# Fitting a minibinder to Aeromonas cytochrome c

The starting design is an 89-residue helical minibinder that rests two of its helices, 3 and 5, against its target, cytochrome c from Aeromonas.

Target sequence: MPKWVYTLPLLALAWGHQAKAADIDAGKAKSVVCAACHGADGKASVPTYPHLAGQNQAYLLKQMEAFKEGSRTEPLMVPFMAMLTEADMENLAAYYASLK

Starting design: DERAYYRFFKRLGFSRRERRMMARLLARNPNFREVYRYVSKSPIRKASKRKKLRKLIRKYRRKFRKARPEEYEPIFSPMLGMMAMVLLQ

This is the structural model for those sequences.
């Protein structure tokens, strides 16, 4: 029993590593949080908010992490990033990068 | 439908002035309407979500009291996002 139990966690880690890949559908679902400012299509209608559609995925993720860690500050963005998980940020970045 | 917008924000405790401005913003902005449809259809089943939403509304009402009309949009847009965030938790 103990030995096969340890092999199950190893298989889960391999799946978890693959499942760490971004999920565009999950990103789309979470994007409702962002849409009032950045647009449902990632194109903001208010000139003070940046468009997110089609930006580089790694750049989007880096910026969200910077907001969460405090190395980039914007009072409007910081509370949102504080509530997002790493998976949320990865999925959102993939979603917005997939938009034209 | 401005009447539906008005009733929704009345249930959340917003004043008549606040509701009128929010309804106008919703009438003019399809992105606000999309988030509104999400938050207005989401049932609030957990008392903890109702409590968080009540705190959020109280915070934003203080901002609206100090705001000039042209300042309503940049207050309203993040409020809608934060409402959606509370409901998604």
């Amino acid at each position: 029993m103990p030995k096969w139990v340890y092999t199950l966690p190893l298989l889960a880690l391999a799946w978890g590593h693959q499942a760490k890949a971004a999920d565009i559908d999950a990103g789309k679902a979470k994007s409702v949080v962002c849409a009032a400012c950045h647009g449902a299509d990632g194109k903001a209608s208010v000139p003070t908010y940046p468009h997110l559609a089609g930006q580089n995925q790694a750049y989007l993720l880096k910026q969200m992490e910077a907001f969460k860690e405090g190395s980039r500050t914007e009072p409007l963005m910081v509370p949102f990033m504080a509530m997002l998980t790493e998976a949320d940020m990865e999925n959102l970045a993939a979603y917005y990068a997939s938009l034209k | 439908d401005e009447r539906a917008y008005y009733r929704f924000f009345k249930r959340l405790g917003f004043s008549r002035r606040e509701r009128r401005m929010m309804a106008r913003l919703l009438a003019r902005n399809p992105n606000f309407r999309e988030v509104y449809r999400y938050v207005s259809k989401s049932p609030i089943r957990k008392a903890s979500k109702r409590k968080k939403l009540r705190k959020l509304i109280r915070k934003y009402r203080r901002k609206f009291r100090k705001a000039r009309p042209e300042e309503y949009e940049p207050i309203f847009s993040p409020m809608l996002g934060m409402m959606a965030m509370v409901l998604l938790q």

Helix 3 lies along target V32, A35, A36 and G39. Helix 5 also reaches target A36, then covers a hydrophobic patch that includes V33, L76, F80, M83 and L84. Binder N29, N31 and S77 add hydrogen bonds.

Nothing here is measured in a lab: the structures and the effect of each mutation are computed predictions. Mutations are always in the binder, and each variant is built on and compared with the baseline, the best design so far.

## Helix 5 and the nearby loops

What does G81->Q do in helix 5, where the glycine just grazes target V33 and F80?

Result: Predicted binding is much weaker, and no reliable bound arrangement emerges. The helix probably passes too close to the target here to accommodate glutamine.

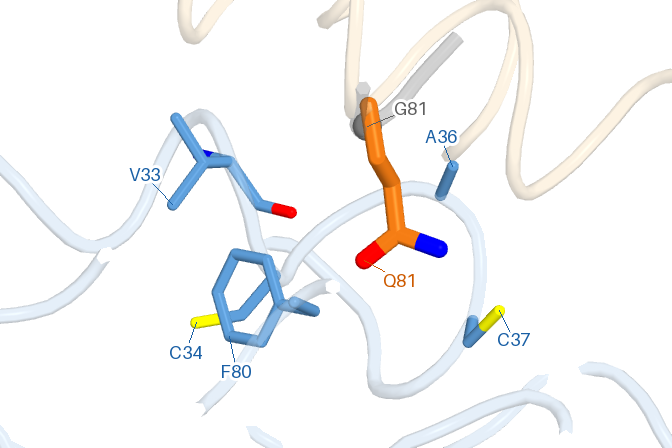
G81->Q, with the old residue in gray, the new side chain in orange, and target residues including V33, A36 and F80 in blue. These views use one predicted model apiece and draw its polar contacts as dashes; some don't hold up in repeat predictions, and the text doesn't count them.

How does L80->F/Q89->M fare, given that the leucine rests on target A36 and the terminal glutamine on target M83?

Result: The variant is predicted to bind more weakly. Phenylalanine stays on target A36, while methionine moves to target K30. Binder V35, S77 and P78 lose some packing, which suggests a shifted fit that either mutation could cause.

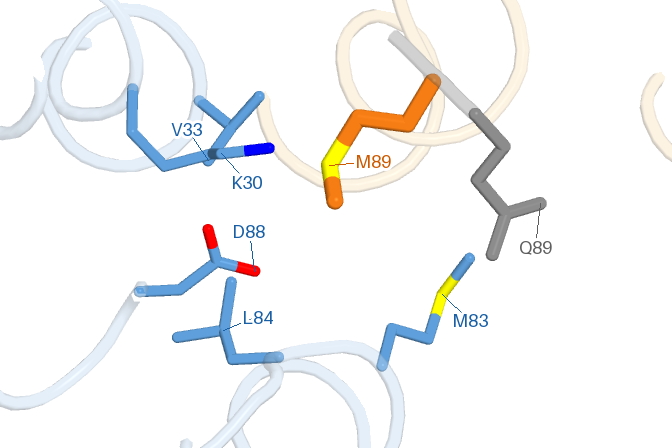
Q89->M with target K30, V33, M83 and L84.

What about S42->Q, at a loop serine with no consistent target contact?

Result: Predicted binding is about the same, and the baseline stays. Glutamine finds no lasting partner either, probably because the site is too far from the target.

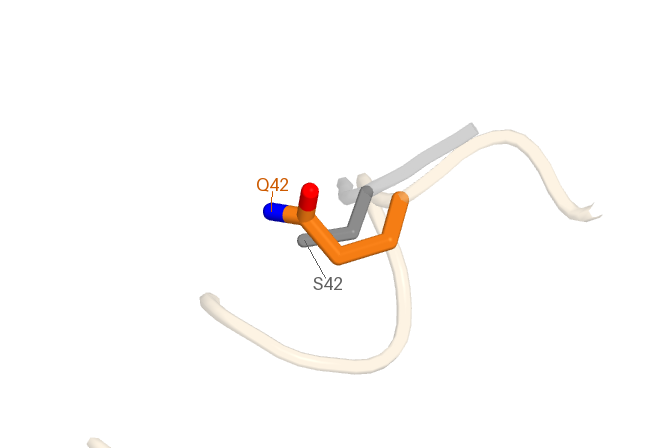
S42->Q, with no target residue near enough to draw.

What follows from E73->W/P74->K in helix 5, where glutamate lies against target V46 and proline brushes target Y49?

Result: Affinity is expected to change little, and neither mutation is kept. Tryptophan covers target V46 and Y49, while lysine skims target Y49 and L76. Extra contact does not by itself guarantee a predicted gain.

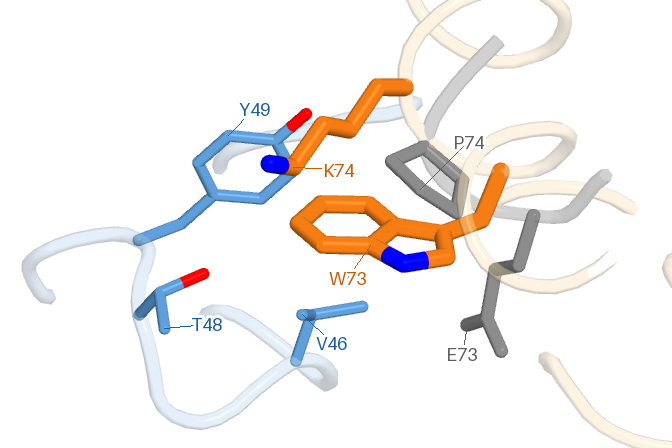
E73->W/P74->K with target V46, T48 and Y49.

How does G81->S/Q89->K compare, replacing the glycine beside target V33 and F80 and the glutamine on target M83?

Result: The pair is predicted to impair binding severely. Serine hydrogen-bonds to the backbone of target V33 and presses on target F80, while lysine hardly reaches target M83. Together with the glutamine variant, this suggests that even a small side chain crowds position 81, though the lysine may share the blame.

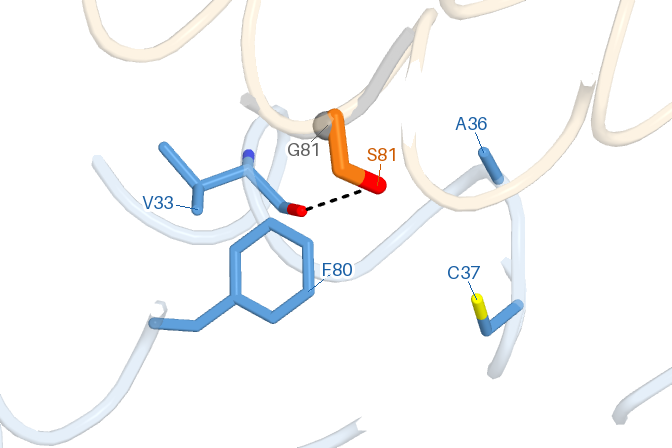
G81->S with target V33, A36, C37 and F80.

What happens with P78->V, at a helix 5 proline seated on target L76 and F80?

Result: This variant is predicted to bind more tightly and becomes the baseline. Valine keeps both hydrophobic partners and, unlike proline, has a backbone NH that may help the helix settle. Elsewhere, binder N31 gains contact with target A36 and moves its hydrogen bond from the backbone of target A40 to that of K43.

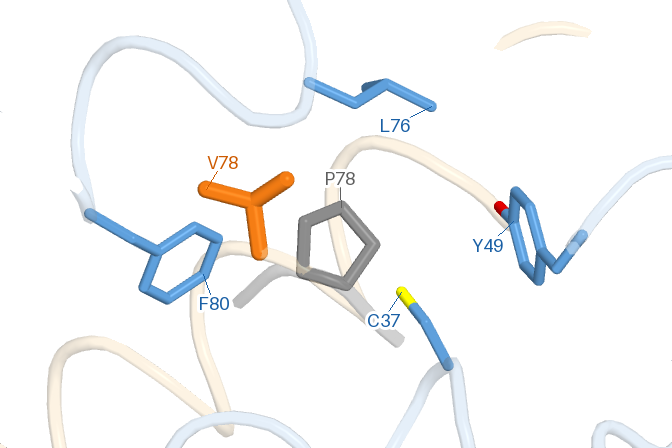
P78->V with target C37, Y49, L76 and F80.

## The flanks of helices 3 and 5

What is the effect of E34->A/Y38->I in helix 3, where glutamate lightly touches target A40 and tyrosine leans on target V32?

Result: It is expected to reduce affinity sharply. Alanine makes no regular contact, isoleucine still meets target V32, and binder M85 loses target L84. Two β-branched side chains may meet less snugly than a ring against valine, or the glutamate may matter, but the pair cannot settle which.

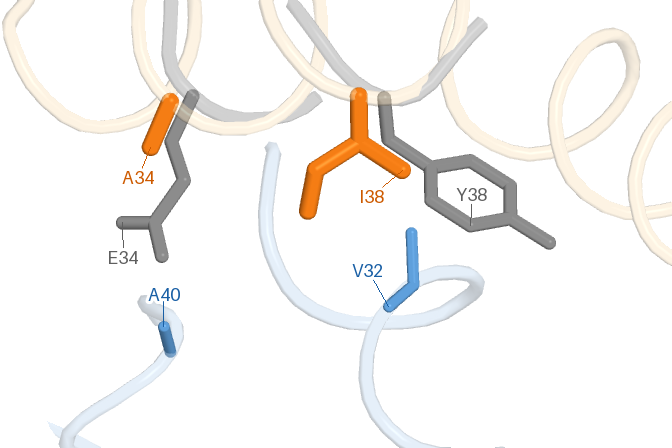
E34->A/Y38->I with target V32 and A40.

And K59->Y/E73->I, changing a helix 4 lysine outside the interface and a glutamate that now only grazes target V46?

Result: Predicted binding is stronger, so both mutations join the baseline. Tyrosine has no stable target contact, and isoleucine only brushes target V46 and Y49. Removing a charge beside these side chains may help, but the contacts do not explain the gain.

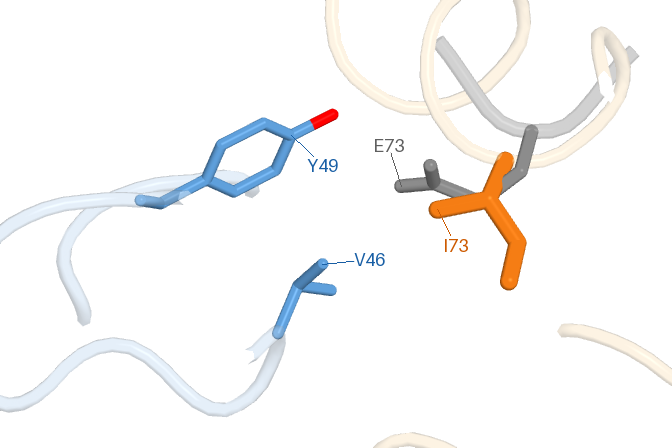
E73->I with target V46 and Y49.

What does P74->E/V78->T do, with the proline now on target L76 and the valine on target L76 and F80?

Result: Predicted binding holds roughly level, and the baseline is unchanged. Glutamate keeps target L76, while threonine retains only target F80. Threonine's valine-like shape may be why it is tolerated.

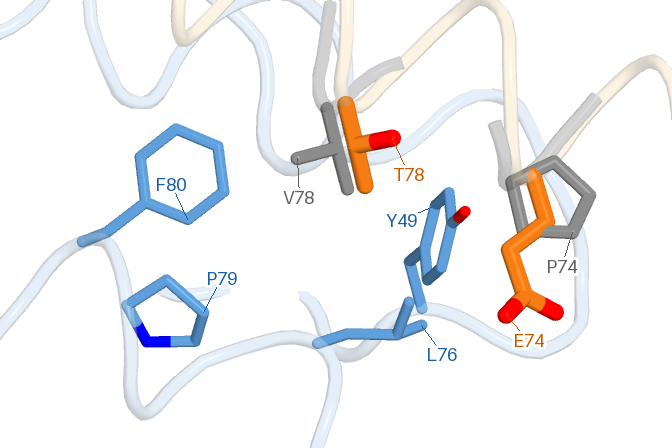
P74->E/V78->T with target Y49, L76, P79 and F80.

## The entry to helix 3

How does N29->D fare, at a loop asparagine that hydrogen-bonds to target S45?

Result: The mutation is predicted to impair binding, although aspartate keeps the bond. Since the two side chains are nearly the same shape, the added negative charge is the likely cost.

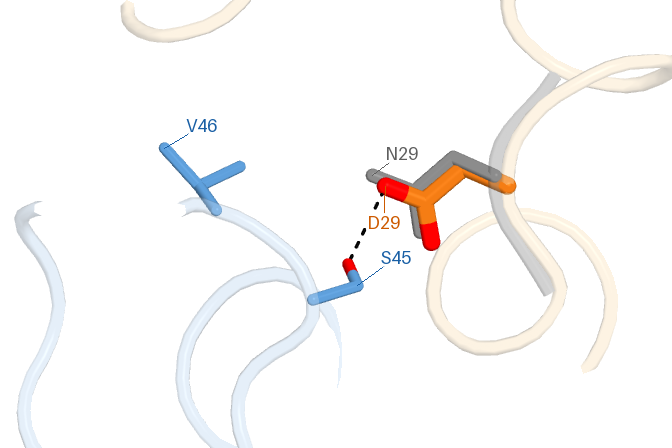
N29->D with target S45 and V46.

What about N29->H/F32->Y, changing that same partner of target S45 and the phenylalanine on target A36?

Result: The variant is predicted to bind far more weakly. Histidine finds no consistent partner, and while tyrosine stays on target A36, binder N31 slips off it. The lost hydrogen bond or a poorly accommodated tyrosine hydroxyl could contribute.

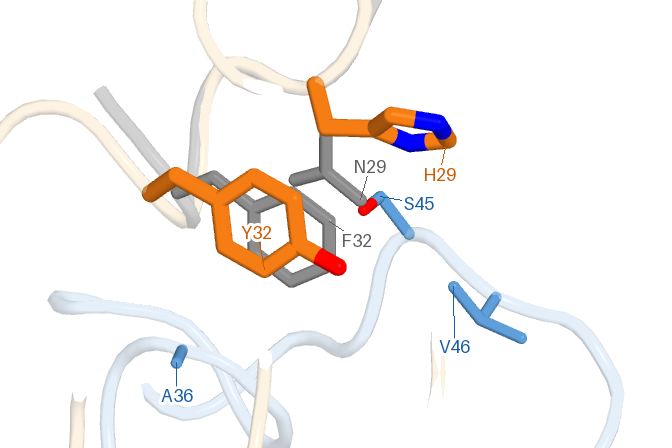
N29->H/F32->Y with target A36, S45 and V46.

## The middle of the interface

What comes of L80->F/M82->Y, where leucine meets target A36 and methionine lies on target F80 and M83?

Result: Predicted binding is much weaker. Phenylalanine only skims target A36, tyrosine sits on target P79 and F80, and binder N29, N31 and P74 lose contacts. Both variants with L80->F fall behind, hinting that a ring is too bulky there, though neither isolates it.

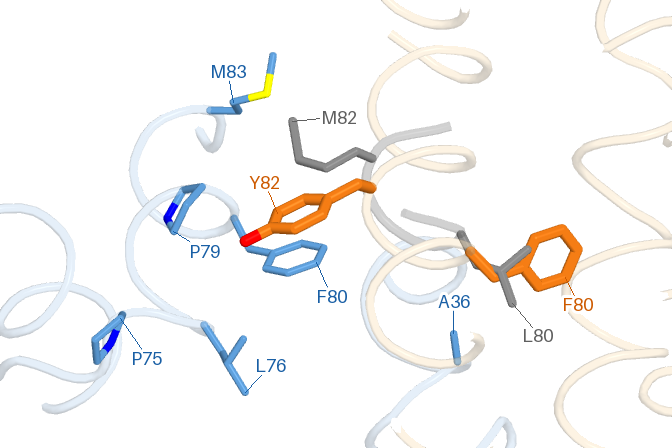
L80->F/M82->Y with target A36, P79, F80 and M83.

How does P74->H/S77->P compare, when the proline rests on target L76 and the serine now only brushes target A36, C37 and Y49?

Result: The pair is expected to enhance affinity and is carried into the baseline. Histidine hydrogen-bonds to target Y49 and lies against both it and L76, while the new proline nestles on target A36 and C37. Either closer fit could account for the gain. Binder N29 loses its bond to target S45, so that bond appears dispensable.

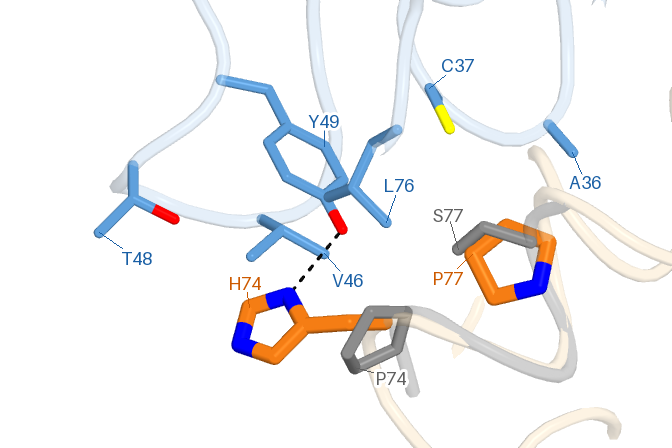
P74->H/S77->P with target A36, C37, Y49 and L76.

What does V35->L/G81->V do, replacing the valine set against target V32, A35 and A36 and the glycine near target V33 and F80?

Result: It is predicted to impair binding greatly, and the binder cannot be placed with confidence. Crowding at position 81 would fit all three substitutions tried there, although the longer leucine may also interfere.

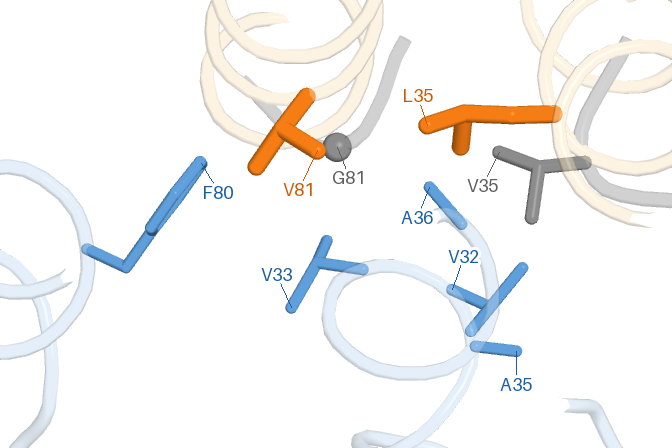
V35->L/G81->V with target V32, V33, A35, A36 and F80.

## Helix 3 and its neighbors in helix 5

What follows from N31->D/E34->Q, where asparagine contacts target A36, G39 and S45 and hydrogen-bonds to the K43 backbone, and glutamate grazes target A40?

Result: Predicted binding is far weaker. Aspartate keeps target G39 but bonds to the A40 backbone instead, while glutamine stays in light contact with target A40. Binder H74 loses its hold on target Y49 and L76, suggesting a disturbance that spreads across the interface.

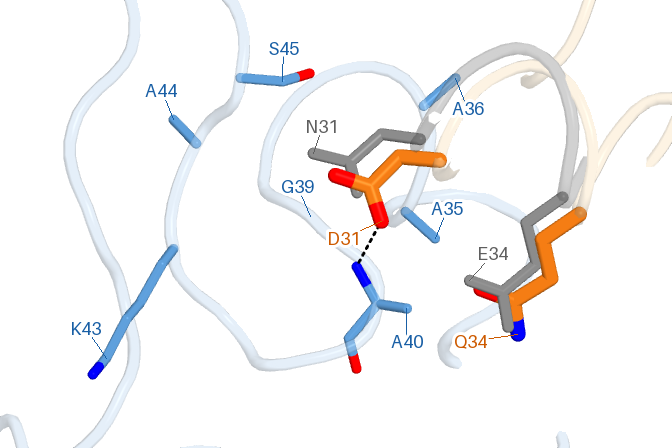
N31->D/E34->Q with target A36, G39, A40, K43 and S45.

And N31->D alone, at the same asparagine bonded to the target K43 backbone?

Result: This too is expected to reduce affinity greatly, so it could account for the previous loss. Aspartate again meets target G39 and the A40 backbone, and lies close to the negatively charged target D41. Repulsion is a likely cause, along with the loss of asparagine's hydrogen-bond donor.

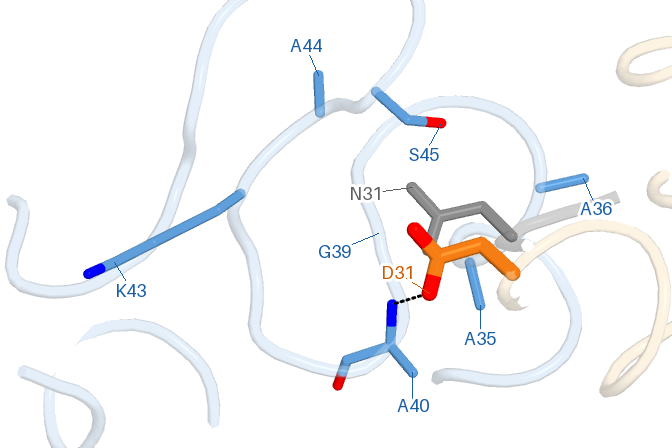
N31->D with target G39, A40, K43 and S45.

What happens with Y38->F, which removes the hydroxyl from the tyrosine on target V32?

Result: Expected affinity is essentially unchanged, and the baseline keeps tyrosine. Phenylalanine makes the same contact, suggesting that the ring does the work.

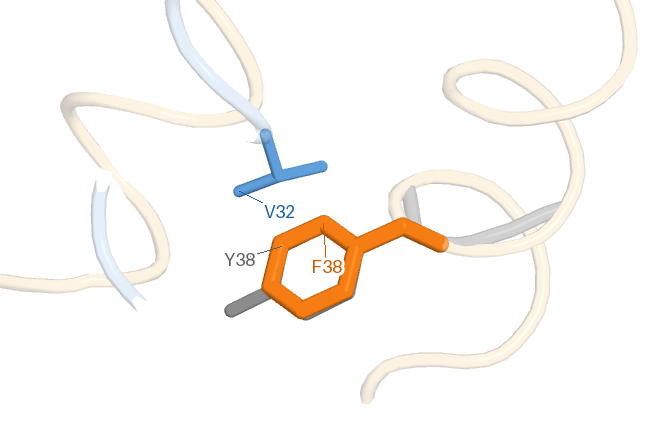
Y38->F with target V32.

How does F32->W/H74->V fare, changing the phenylalanine on target A36 and the histidine that engages target Y49 and L76?

Result: The variant is predicted to bind much more weakly, with no dependable model of the complex. Tryptophan may be too large, and valine cannot make histidine's side-chain hydrogen bond. Position 74 accepts other residues in earlier variants, which points tentatively to the tryptophan.

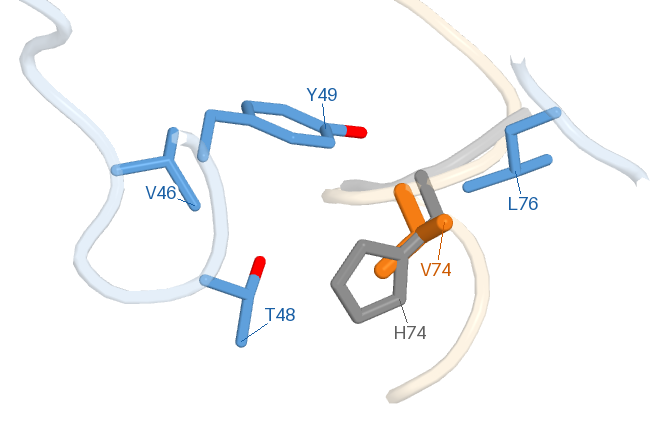
H74->V with target V46, T48, Y49 and L76.

What about N31->L/M85->N, replacing the asparagine bonded to target K43 and the methionine among target V33, F80, M83 and L84?

Result: A large loss of affinity is predicted, and the binder has no convincing placement. Leucine's side chain cannot hydrogen-bond, and asparagine brings a short polar group to a hydrophobic patch, so either mismatch could be responsible.

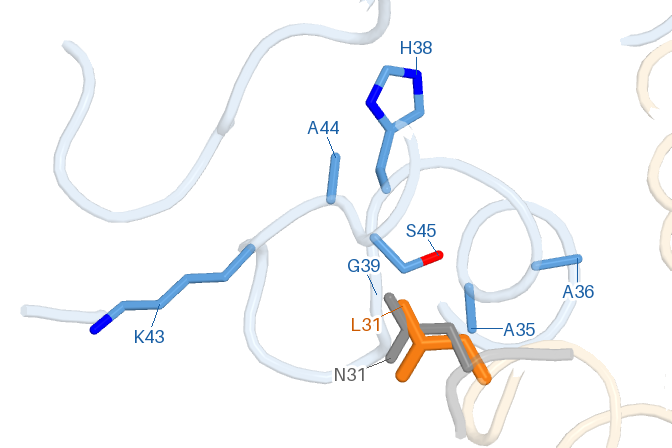
N31->L with target A36, G39, K43 and S45.

## The whole interface

The best design overall carries K59->Y/E73->I/P74->H/S77->P/P78->V. It is predicted to bind much more tightly than the starting design, and its interface is modelled with confidence.

Final design: DERAYYRFFKRLGFSRRERRMMARLLARNPNFREVYRYVSKSPIRKASKRKKLRKLIRYYRRKFRKARPEEYIHIFPVMLGMMAMVLLQ

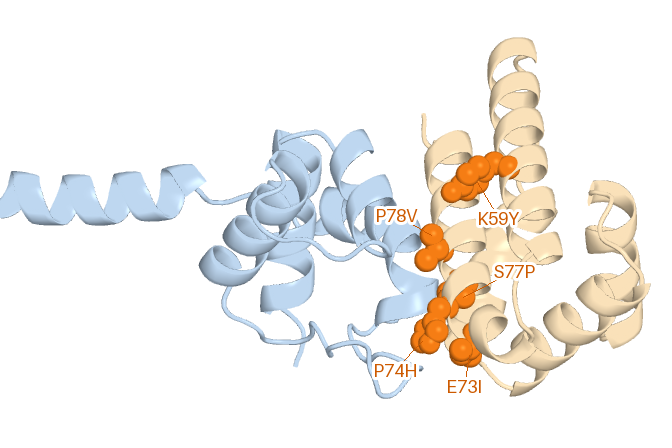
The final complex, with the target in pale blue, the binder in pale orange, and side chains that differ from the start as orange spheres.

The predictions favor a close, mostly hydrophobic fit along helix 5. Binder P77 and L80 cover target A36, binder V78 meets target L76 and F80, and binder M82 and M85 spread over target F80 and M83. Binder A84 and L88, never varied, extend the contact to target V32. Near target V46 and Y49, the favored combination is a nonpolar I73 and an H74 that can both pack and hydrogen-bond, though each arrives with a partner mutation.

On helix 3, the predictions favor a neutral amide at position 31 to bond with the target backbone, phenylalanine at 32, a compact valine at 35, and an aromatic ring at 38 against target V32.

They argue against negative charge at binder position 29 and especially 31, and against replacing the glycine at 81. With less certainty, because the evidence comes from paired mutations, they also discourage bulkier residues at binder positions 32, 80 and 82, and a short polar one at 85.